# Shaping an antibody Fv against the C-terminal domain of SGF29

The target is the C-terminal domain of Drosophila melanogaster SGF29 (SAGA-associated factor 29kDa): GNYVAKVGDNVAALAKGIDEEENWILAEVVQFLHRQNKYDVIDIDEEQKDRHVLSKRKVIPLPLMRANPETDGHALFPKDTVVMALYPQTTCFYKAIVHRLPQTATEDYEVLFEDSSYTNGYAEPLPVAQRYVIAYRPTKKG

The starting antibody Fv is: VH: QVQLVQSGAEVKKPGSSVKVSCKASGGISTIYIDHWVRQAPGQGLEWIGRIDPKFGRTNYNQKFKGRATITADKSTSTAYMELSSLRSEDTAVYYCARHTLEGGVSRIYWGQGTLVTVSS VL: QIQLTQSPSSLSASVGDRVTITCSASSSVLYLYWYQQKPGKAPKAWIYYASRLASGVPSRFSGSGSGTDYTLTISSLQPEDFATYYCQQGDFISWTFGGGTKVEIK

Computed backbone of the complex, before any changes:
């Protein structure tokens, strides 16, 4: 099932950059607007105190608990799954492929970030905590 | 394999401004953040701020808000840091550092440093 | 604002000694880096993600820790390891450096 983000929860939120490109950024839920069926979120970047009112499809709740591979294997993305992952030391989610699943409840994923500078299009594996690896959602389906 | 080349040393009077440039070459990644760090003589490393050119976002150490301005020119792969209202305690080596994904590992490349001397 | 406290601020040790430097964070961090800096030079990234050695770093160096407490260890100190070592965090936006540990060979 899908997580339902509550006030104060971290989420990935789809926002536009200065080049008009939409990108998934780390944000915090301020409220859920029941009449509009939308999230009101604030960018986690302290200096960019922008509020965004976004439809549910532009907001992905981050997992609150780590999945134990022994008991919750269905909650983990399999190897080679295309995902969005938080790039270390940033607030931005980028397209990646699961390289290796966590082997214990406390272990990180290893992911391959998409990078066109590589001949196969992906960088070498990087560790990303489970809560910062989310389902891939393509932007601009028309 | 990114190289960062900074502008040359400067001698400035108190109350003036300095603008240091940092030109990147050799890298092909489009995902990067440029940081500025200074080091006063005999002292540790102090973060000034950063720019994320993809989002046009800047963030500053609170100590430097109001005096530091970081900008970037994506077409020339050059970042700039301007520090105003200079005082003698701003005498330091100023470094740019680029955080990028190169070779499959998060990499942090440093410029050679720019000595800024503030004296009357 | 996360504060990083390094200990010790300086140390002297003999070639061949095991040296341990600590970095304590005021709150939990995700990604802790270590830098080596020699006099007159820019810092060099030395250890990524608490424990992954940067390219070209000798295997006598290691890093460990999680949460708030991190260590850098040199298993058998060599003359070329004379430098100042800094820990650094930058989980999302701002960078914070520890105060540095100056390692002197005696």
């Amino acid at each position: 099932g899908n997580y339902v983000a509550k006030v104060g929860d971290n989420v990935a939120a789809l926002a536009k950059g200065i080049d008009e490109e939409e990108n998934w950024i780390l944000a915090e839920v301020v409220q859920f607007l029941h009449r509009q069926n939308k999230y009101d979120v604030i960018d986690i970047d302290e200096e960019q105190k922008d509020r965004h009112v976004l439809s549910k499809r532009k907001v992905i709740p981050l997992p609150l608990m780590r999945a134990n591979p022994e008991t919750d294997g269905h909650a983990l993305f399999p190897k080679d799954t295309v995902v969005m992952a938080l790039y270390p030391q940033t607030t931005c989610f980028y397209k990646a492929i699961v390289h290796r699943l966590p082997q214990t409840a406390t272990e990180d994923y290893e992911v391959l970030f998409e990078d066109s500078s590589y001949t196969n299009g992906y960088a070498e594996p990087l560790p990303v905590a489970q809560r910062y690896v989310i389902a891939y959602r393509p932007t601009k389906k028309g | 394999q990114v190289q960062l080349v900074q502008s040359g040393a400067e001698v400035k009077k108190p109350g003036s401004s300095v603008k240091v440039s940092c030109k990147a070459s050799g890298g092909i990644s489009t995902i990067y953040i440029d940081h500025w760090v200074r080091q006063a003589p005999g002292q540790g490393l102090e973060w000034i701020g950063r720019i994320d050119p993809k989002f046009g976002r800047t963030n500053y150490n609170q100590k430097f808000k109001g005096r530091a301005t970081i900008t970037a020119d994506k077409s020339t792969s050059t970042a700039y840091m301007e520090l105003s209202s200079l005082r003698s305690e701003d005498t330091a080596v100023y470094y740019c550092a680029r955080h990028t994904l190169e070779g499959g590992v998060s990499r942090i490349y440093w410029g050679q440093g720019t000595l800024v001397t503030v004296s009357s | 604002q996360i504060q990083l406290t390094q200990s010790p601020s300086s140390l002297s040790a003999s070639v061949g000694d095991r040296v341990t430097i600590t970095c304590s964070a005021s709150s939990s961090v995700l990604y802790l880096y270590w830098y080596q800096q020699k006099p007159g030079k820019a810092p060099k990234a030395w250890i990524y993600y608490a424990s992954r050695l940067a390219s070209g770093v000798p295997s006598r160096f290691s890093g460990s820790g999680s949460g708030t407490d991190y260590t850098l260890t040199i298993s058998s100190l060599q003359p070329e390891d004379f430098a100042t070592y800094y820990c650094q965090q930058g989980d999302f936006i701002s960078w914070t450096f520890g105060g540095g540990t100056k390692v002197e060979i005696k």

Binder residues carry a VH or VL prefix, unprefixed residues belong to SGF29, and numbering runs sequentially along each chain. The site centres on the loop from Y87 to T91. Around it lie an acidic stretch from D43 to E47, a strand bearing E21, N23 and I25, and a segment running from S117 to P127.

All structures and binding effects described here are computed, with nothing measured. Each candidate adds one mutation to the baseline, the best design up to that point.

## The VH loops around the site

The first candidate, VH V105L in CDR-H3, is predicted to be tolerated, leaving the baseline unchanged. Valine only grazes L126, and the longer leucine merely brushes E124 as well. Neither side chain is much engaged, which probably explains why the extra carbon matters so little.

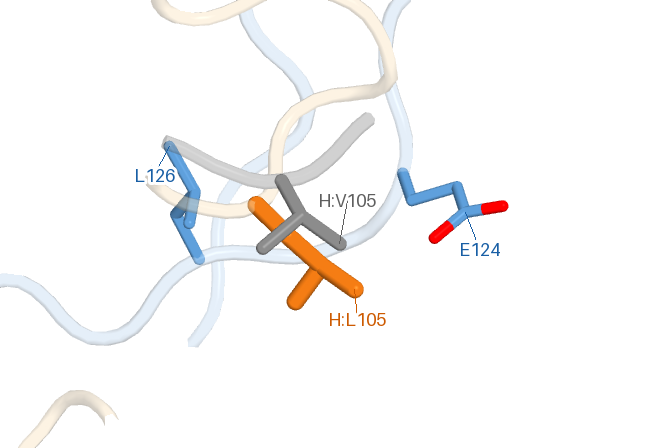
VH V105L beside E124 and L126, with the old side chain in gray, the new one in orange and target residues in blue. Only one of the repeated predictions is pictured each time, with dashes for its possible hydrogen bonds; the discussion ignores those that don't recur across predictions.

In CDR-H1, VH I28S is predicted to be neutral and is not kept. Isoleucine rests against S117, whereas serine makes a backbone hydrogen bond to it. The neighbouring VH S29 gains a hydrogen bond to D115 while other polar links disappear, so gains and losses may simply cancel.

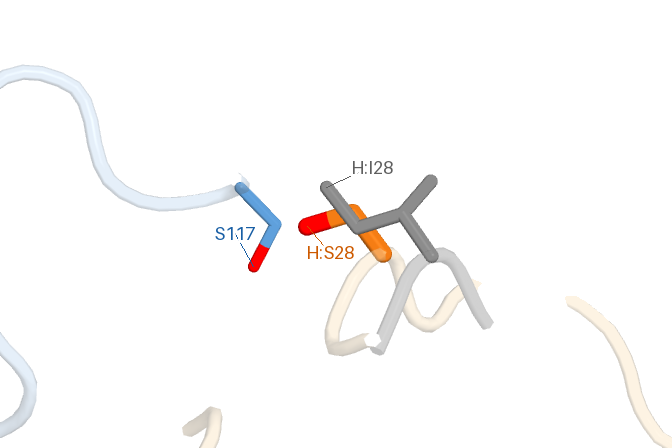
VH I28S next to S117.

VH K54H, in CDR-H2, leaves predicted stability about the same, and lysine stays. Its salt bridge to E21 gives way to a histidine that lies against E21 and N23, hydrogen bonds to D19 and N23, and pairs its backbone with that of I18. This polar edge seems to accept hydrogen bonding as readily as a charge pair.

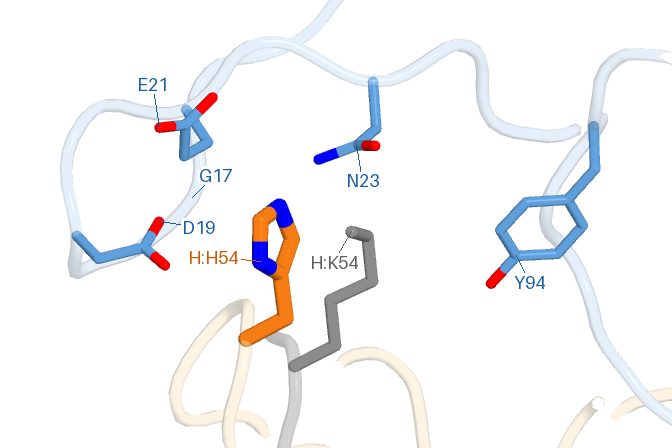
VH K54H among G17, D19, E21, N23 and Y94.

## CDR-L1 and the central loop

The mutation VL Y31N is predicted to be damaging, though with some doubt, and is set aside. The tyrosine ring covers P88 and Q89; asparagine finds no lasting contact, and the Fv shifts on the target. Aromatic faces pair well with proline rings, and a short amide probably cannot supply that support.

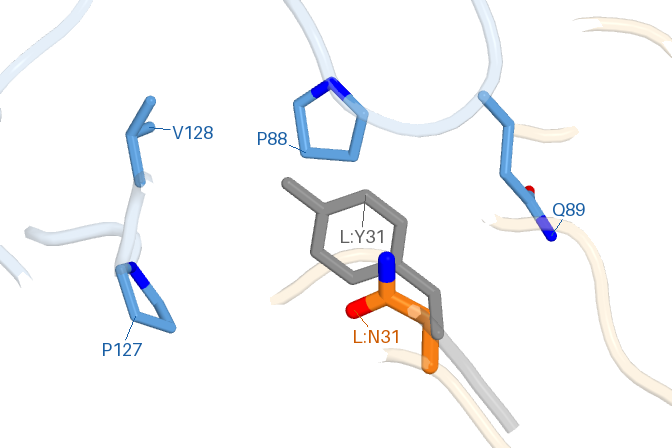
VL Y31N with P88, Q89, P127 and V128.

Two positions along, VL Y33S is predicted to be tolerated, without displacing the baseline. Tyrosine leans on Q89, which serine scarcely reaches. Contacts also rearrange around CDR-H2, where VH R57 gains a salt bridge to D45 and VH N59 loses its hydrogen bond to it. At this stage the ring appears less important than that of VL Y31.

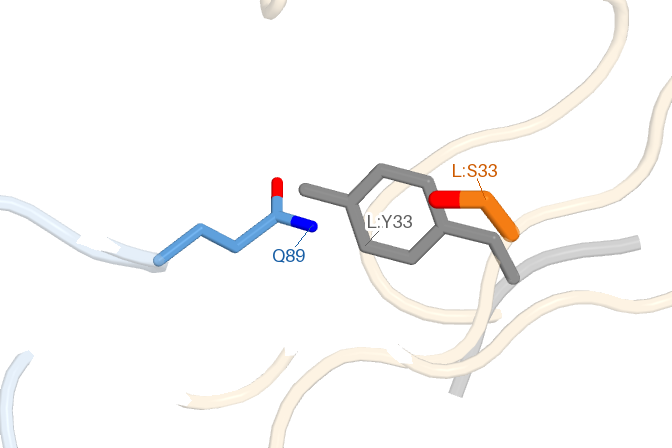
VL Y33S facing Q89.

## CDR-H3 and CDR-H2 on the flanks

VH G103L, in CDR-H3, is predicted to destabilize the complex, so glycine remains. The glycine backbone hydrogen bonds to Y118. Leucine instead bonds through its backbone to S117 and lays its side chain there, while the binding orientation changes and VH T100 loses its backbone bond to Y87. The loop may need glycine's small size or conformational freedom to seat well.

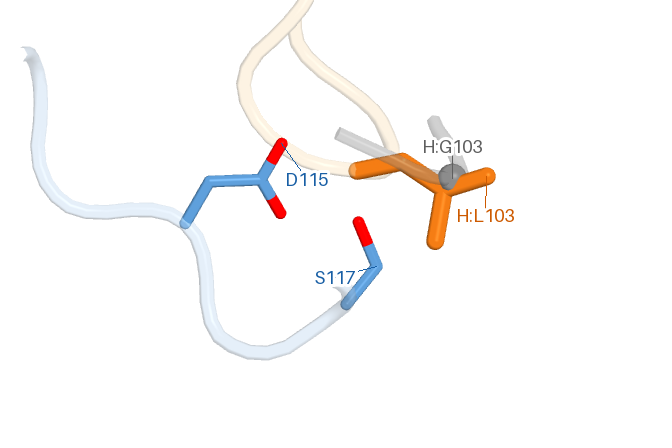
VH G103L near D115 and S117, with the old binder superimposed on the new pose.

Back in CDR-H2, VH F55W is predicted to be slightly advantageous and becomes the baseline. Phenylalanine contacts G17, N23, I25 and C92. Tryptophan gives up C92 but keeps the others and extends to A15 and K16, while VH L101 picks up T90 and Y94. The broader ring plausibly covers this patch a little better.

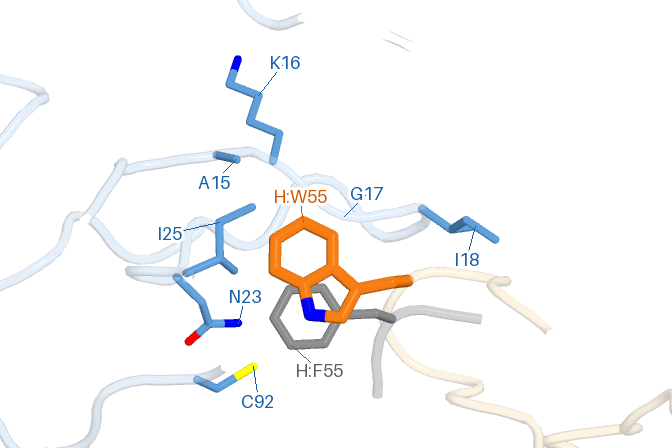
VH F55W with A15, K16, G17, I18, N23, I25 and C92.

## Around Q89

The next candidate adds VH H99Y at the start of CDR-H3. It is predicted to stabilize the complex greatly and is carried forward. Histidine sits against Q89 alone, whereas tyrosine spans Y87, P88 and Q89 and hydrogen bonds to the P88 backbone. VL Y33 and VL W95 also gain hydrogen bonds to Q89, although VL Y31 loses touch with it. The likely advantage is a larger ring with a polar tip, able to cover the central loop and engage its main chain at once.

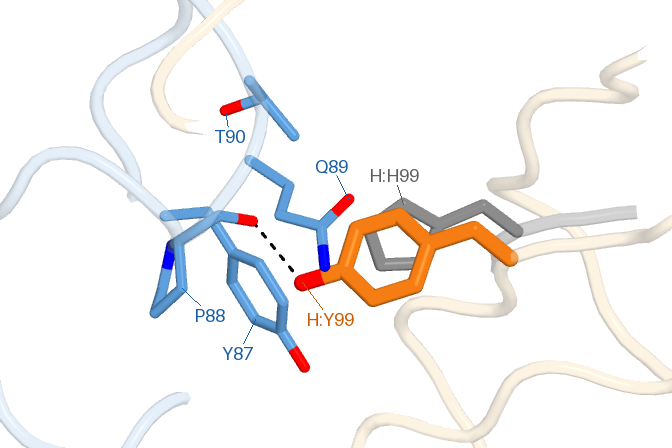
VH H99Y against Y87, P88, Q89 and T90.

In CDR-L3, VL W95L is predicted to be advantageous and joins VH F55W and VH H99Y in the baseline. Tryptophan's hydrogen bond to Q89 disappears and leucine has no persistent target contact, so the local contacts do not explain the gain. Elsewhere, VH I31 now meets Y87 and VH I33 meets Q89 and T90, while the VH K54 salt bridge is lost. A smaller residue here may let CDR-H1 settle onto the central loop.

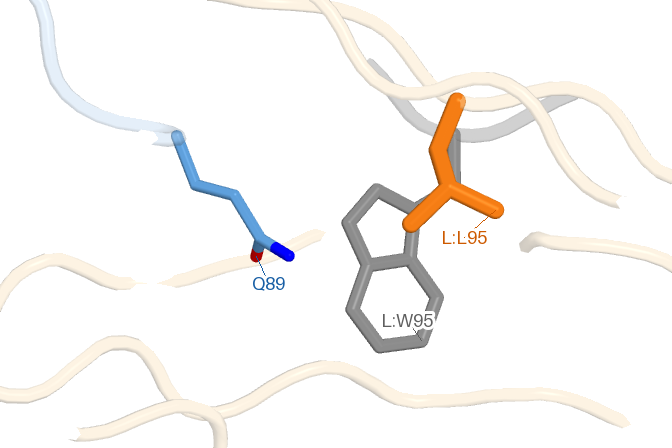
VL W95L near Q89.

With VH H35Q, at the end of CDR-H1, predicted stability hardly changes, and histidine is retained. In this baseline it hydrogen bonds to Q89, while glutamine holds no regular contact with the target. That bond seems dispensable, perhaps because VL Y33 now presses against Q89.

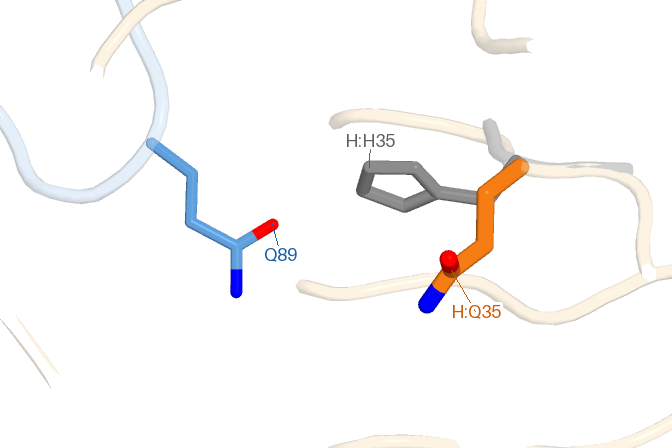
VH H35Q beside Q89.

## The CDR-L2 and CDR-L3 patches

VL R52K, in CDR-L2, is predicted to be tolerated but is not adopted. Arginine forms a salt bridge with E110 and a hydrogen bond to the P125 backbone. Lysine turns to E124, lying along it and pairing with its charge. With either glutamate within reach, positive charge may matter more than the particular side chain.

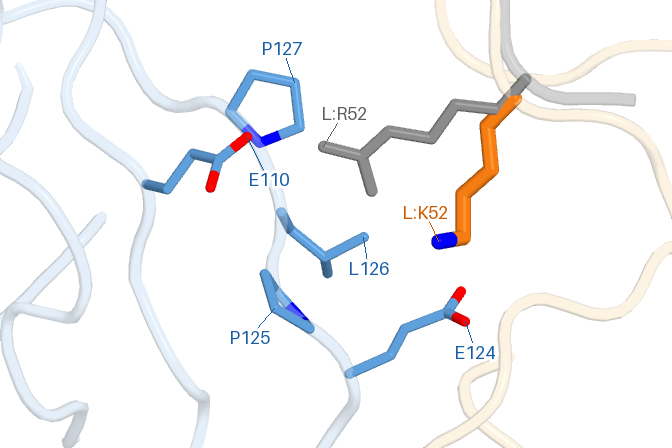
VL R52K with E110, E124, P125, L126 and P127.

The prediction for VL F92M, in CDR-L3, is neutral, and the baseline stands. Phenylalanine occupies a largely hydrophobic patch formed by L26, L86, T91 and Y132. Methionine reaches the same residues plus T90, suggesting that a flexible nonpolar chain can do the ring's job.

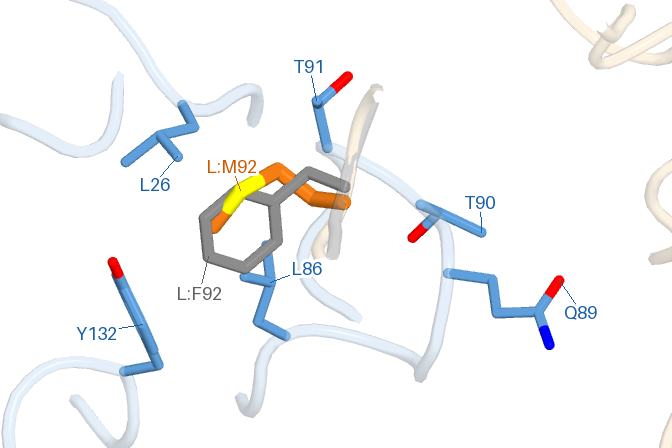
VL F92M among L26, L86, Q89, T90, T91 and Y132.

## The S117 loop

VH I28T, in CDR-H1, is predicted to be severely damaging and is dropped. Isoleucine's side-chain contact with S117 becomes a backbone hydrogen bond, while VH I33 loses contact with Q89 and VH W55 with E21. Serine made the same local exchange without a predicted penalty, so that exchange alone cannot explain the result. The baseline has since changed, and either the new context or threonine's own shape could be responsible.

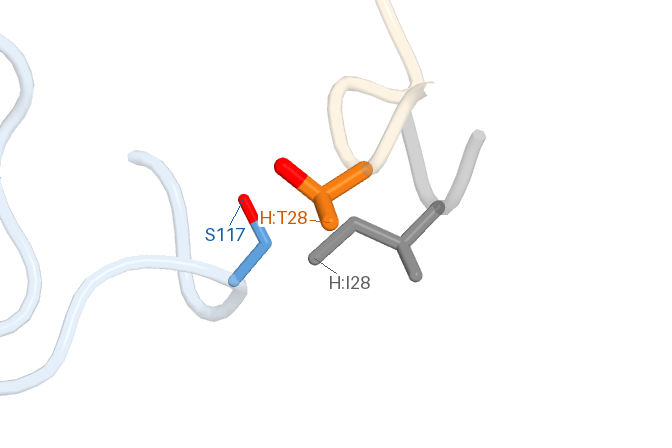
VH I28T next to S117.

In CDR-H3, VH G103V is predicted to destabilize the complex strongly, and glycine is kept. In this baseline its backbone hydrogen bonds to that of T119. Valine instead sits against S117 and Y118, and the Fv moves: VH I28 and VH I31 lose their contacts, and VH D52 comes close to the like-charged D45. Together with the leucine result, this suggests that a bulky side chain here disturbs the seating of the whole binder.

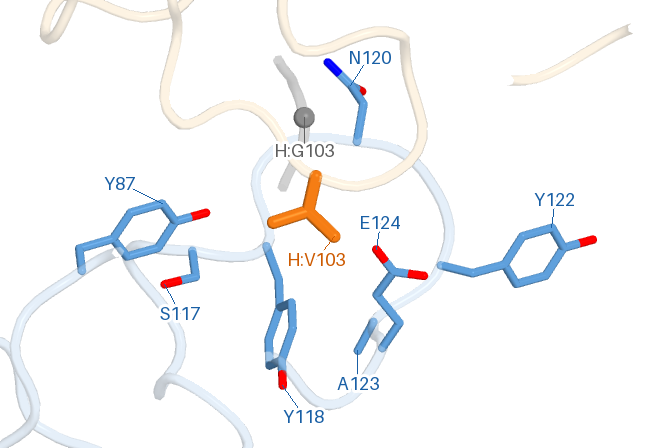
VH G103V with S117, Y118 and surrounding target residues, with the old binder superimposed on the new pose.

## The whole interface

The best design carries VH F55W, VH H99Y and VL W95L, and is predicted to form a far more stable complex than the starting Fv.

Its sequence is: VH: QVQLVQSGAEVKKPGSSVKVSCKASGGISTIYIDHWVRQAPGQGLEWIGRIDPKWGRTNYNQKFKGRATITADKSTSTAYMELSSLRSEDTAVYYCARYTLEGGVSRIYWGQGTLVTVSS VL: QIQLTQSPSSLSASVGDRVTITCSASSSVLYLYWYQQKPGKAPKAWIYYASRLASGVPSRFSGSGSGTDYTLTISSLQPEDFATYYCQQGDFISLTFGGGTKVEIK

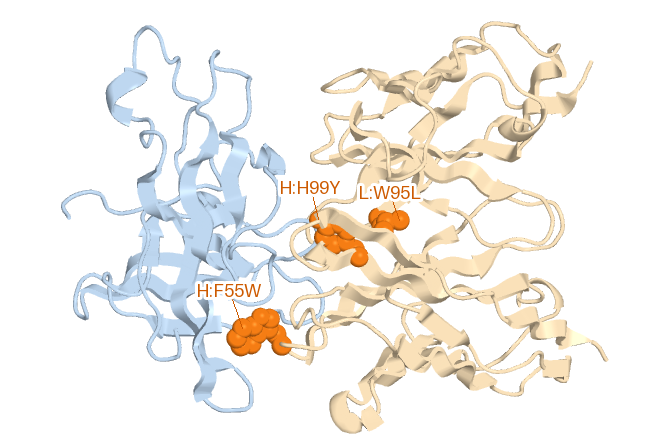
The final complex, with SGF29 in pale blue, the Fv in pale orange and the mutated side chains as orange spheres.

The predictions favor a binder that closely surrounds the Y87 to T91 loop. Tyrosine at VH 99 brings the largest gain, with VH I31 and VH I33 lying alongside the loop and a ring at VL 31 probably worth keeping against P88. At VL 95, leucine is preferred to tryptophan even at the cost of a hydrogen bond.

On the flanks, the models slightly favor tryptophan at VH 55, accept phenylalanine or methionine at VL 92, and take either arginine or lysine at VL 52. They also place VH L101 among hydrophobic target residues, and VH R50, VH R57 and VH K65 against the acidic stretch, although no candidate tests these positions. The changes they argue against most are bulky replacements for glycine at VH 103 and, in the final background, threonine in place of isoleucine at VH 28.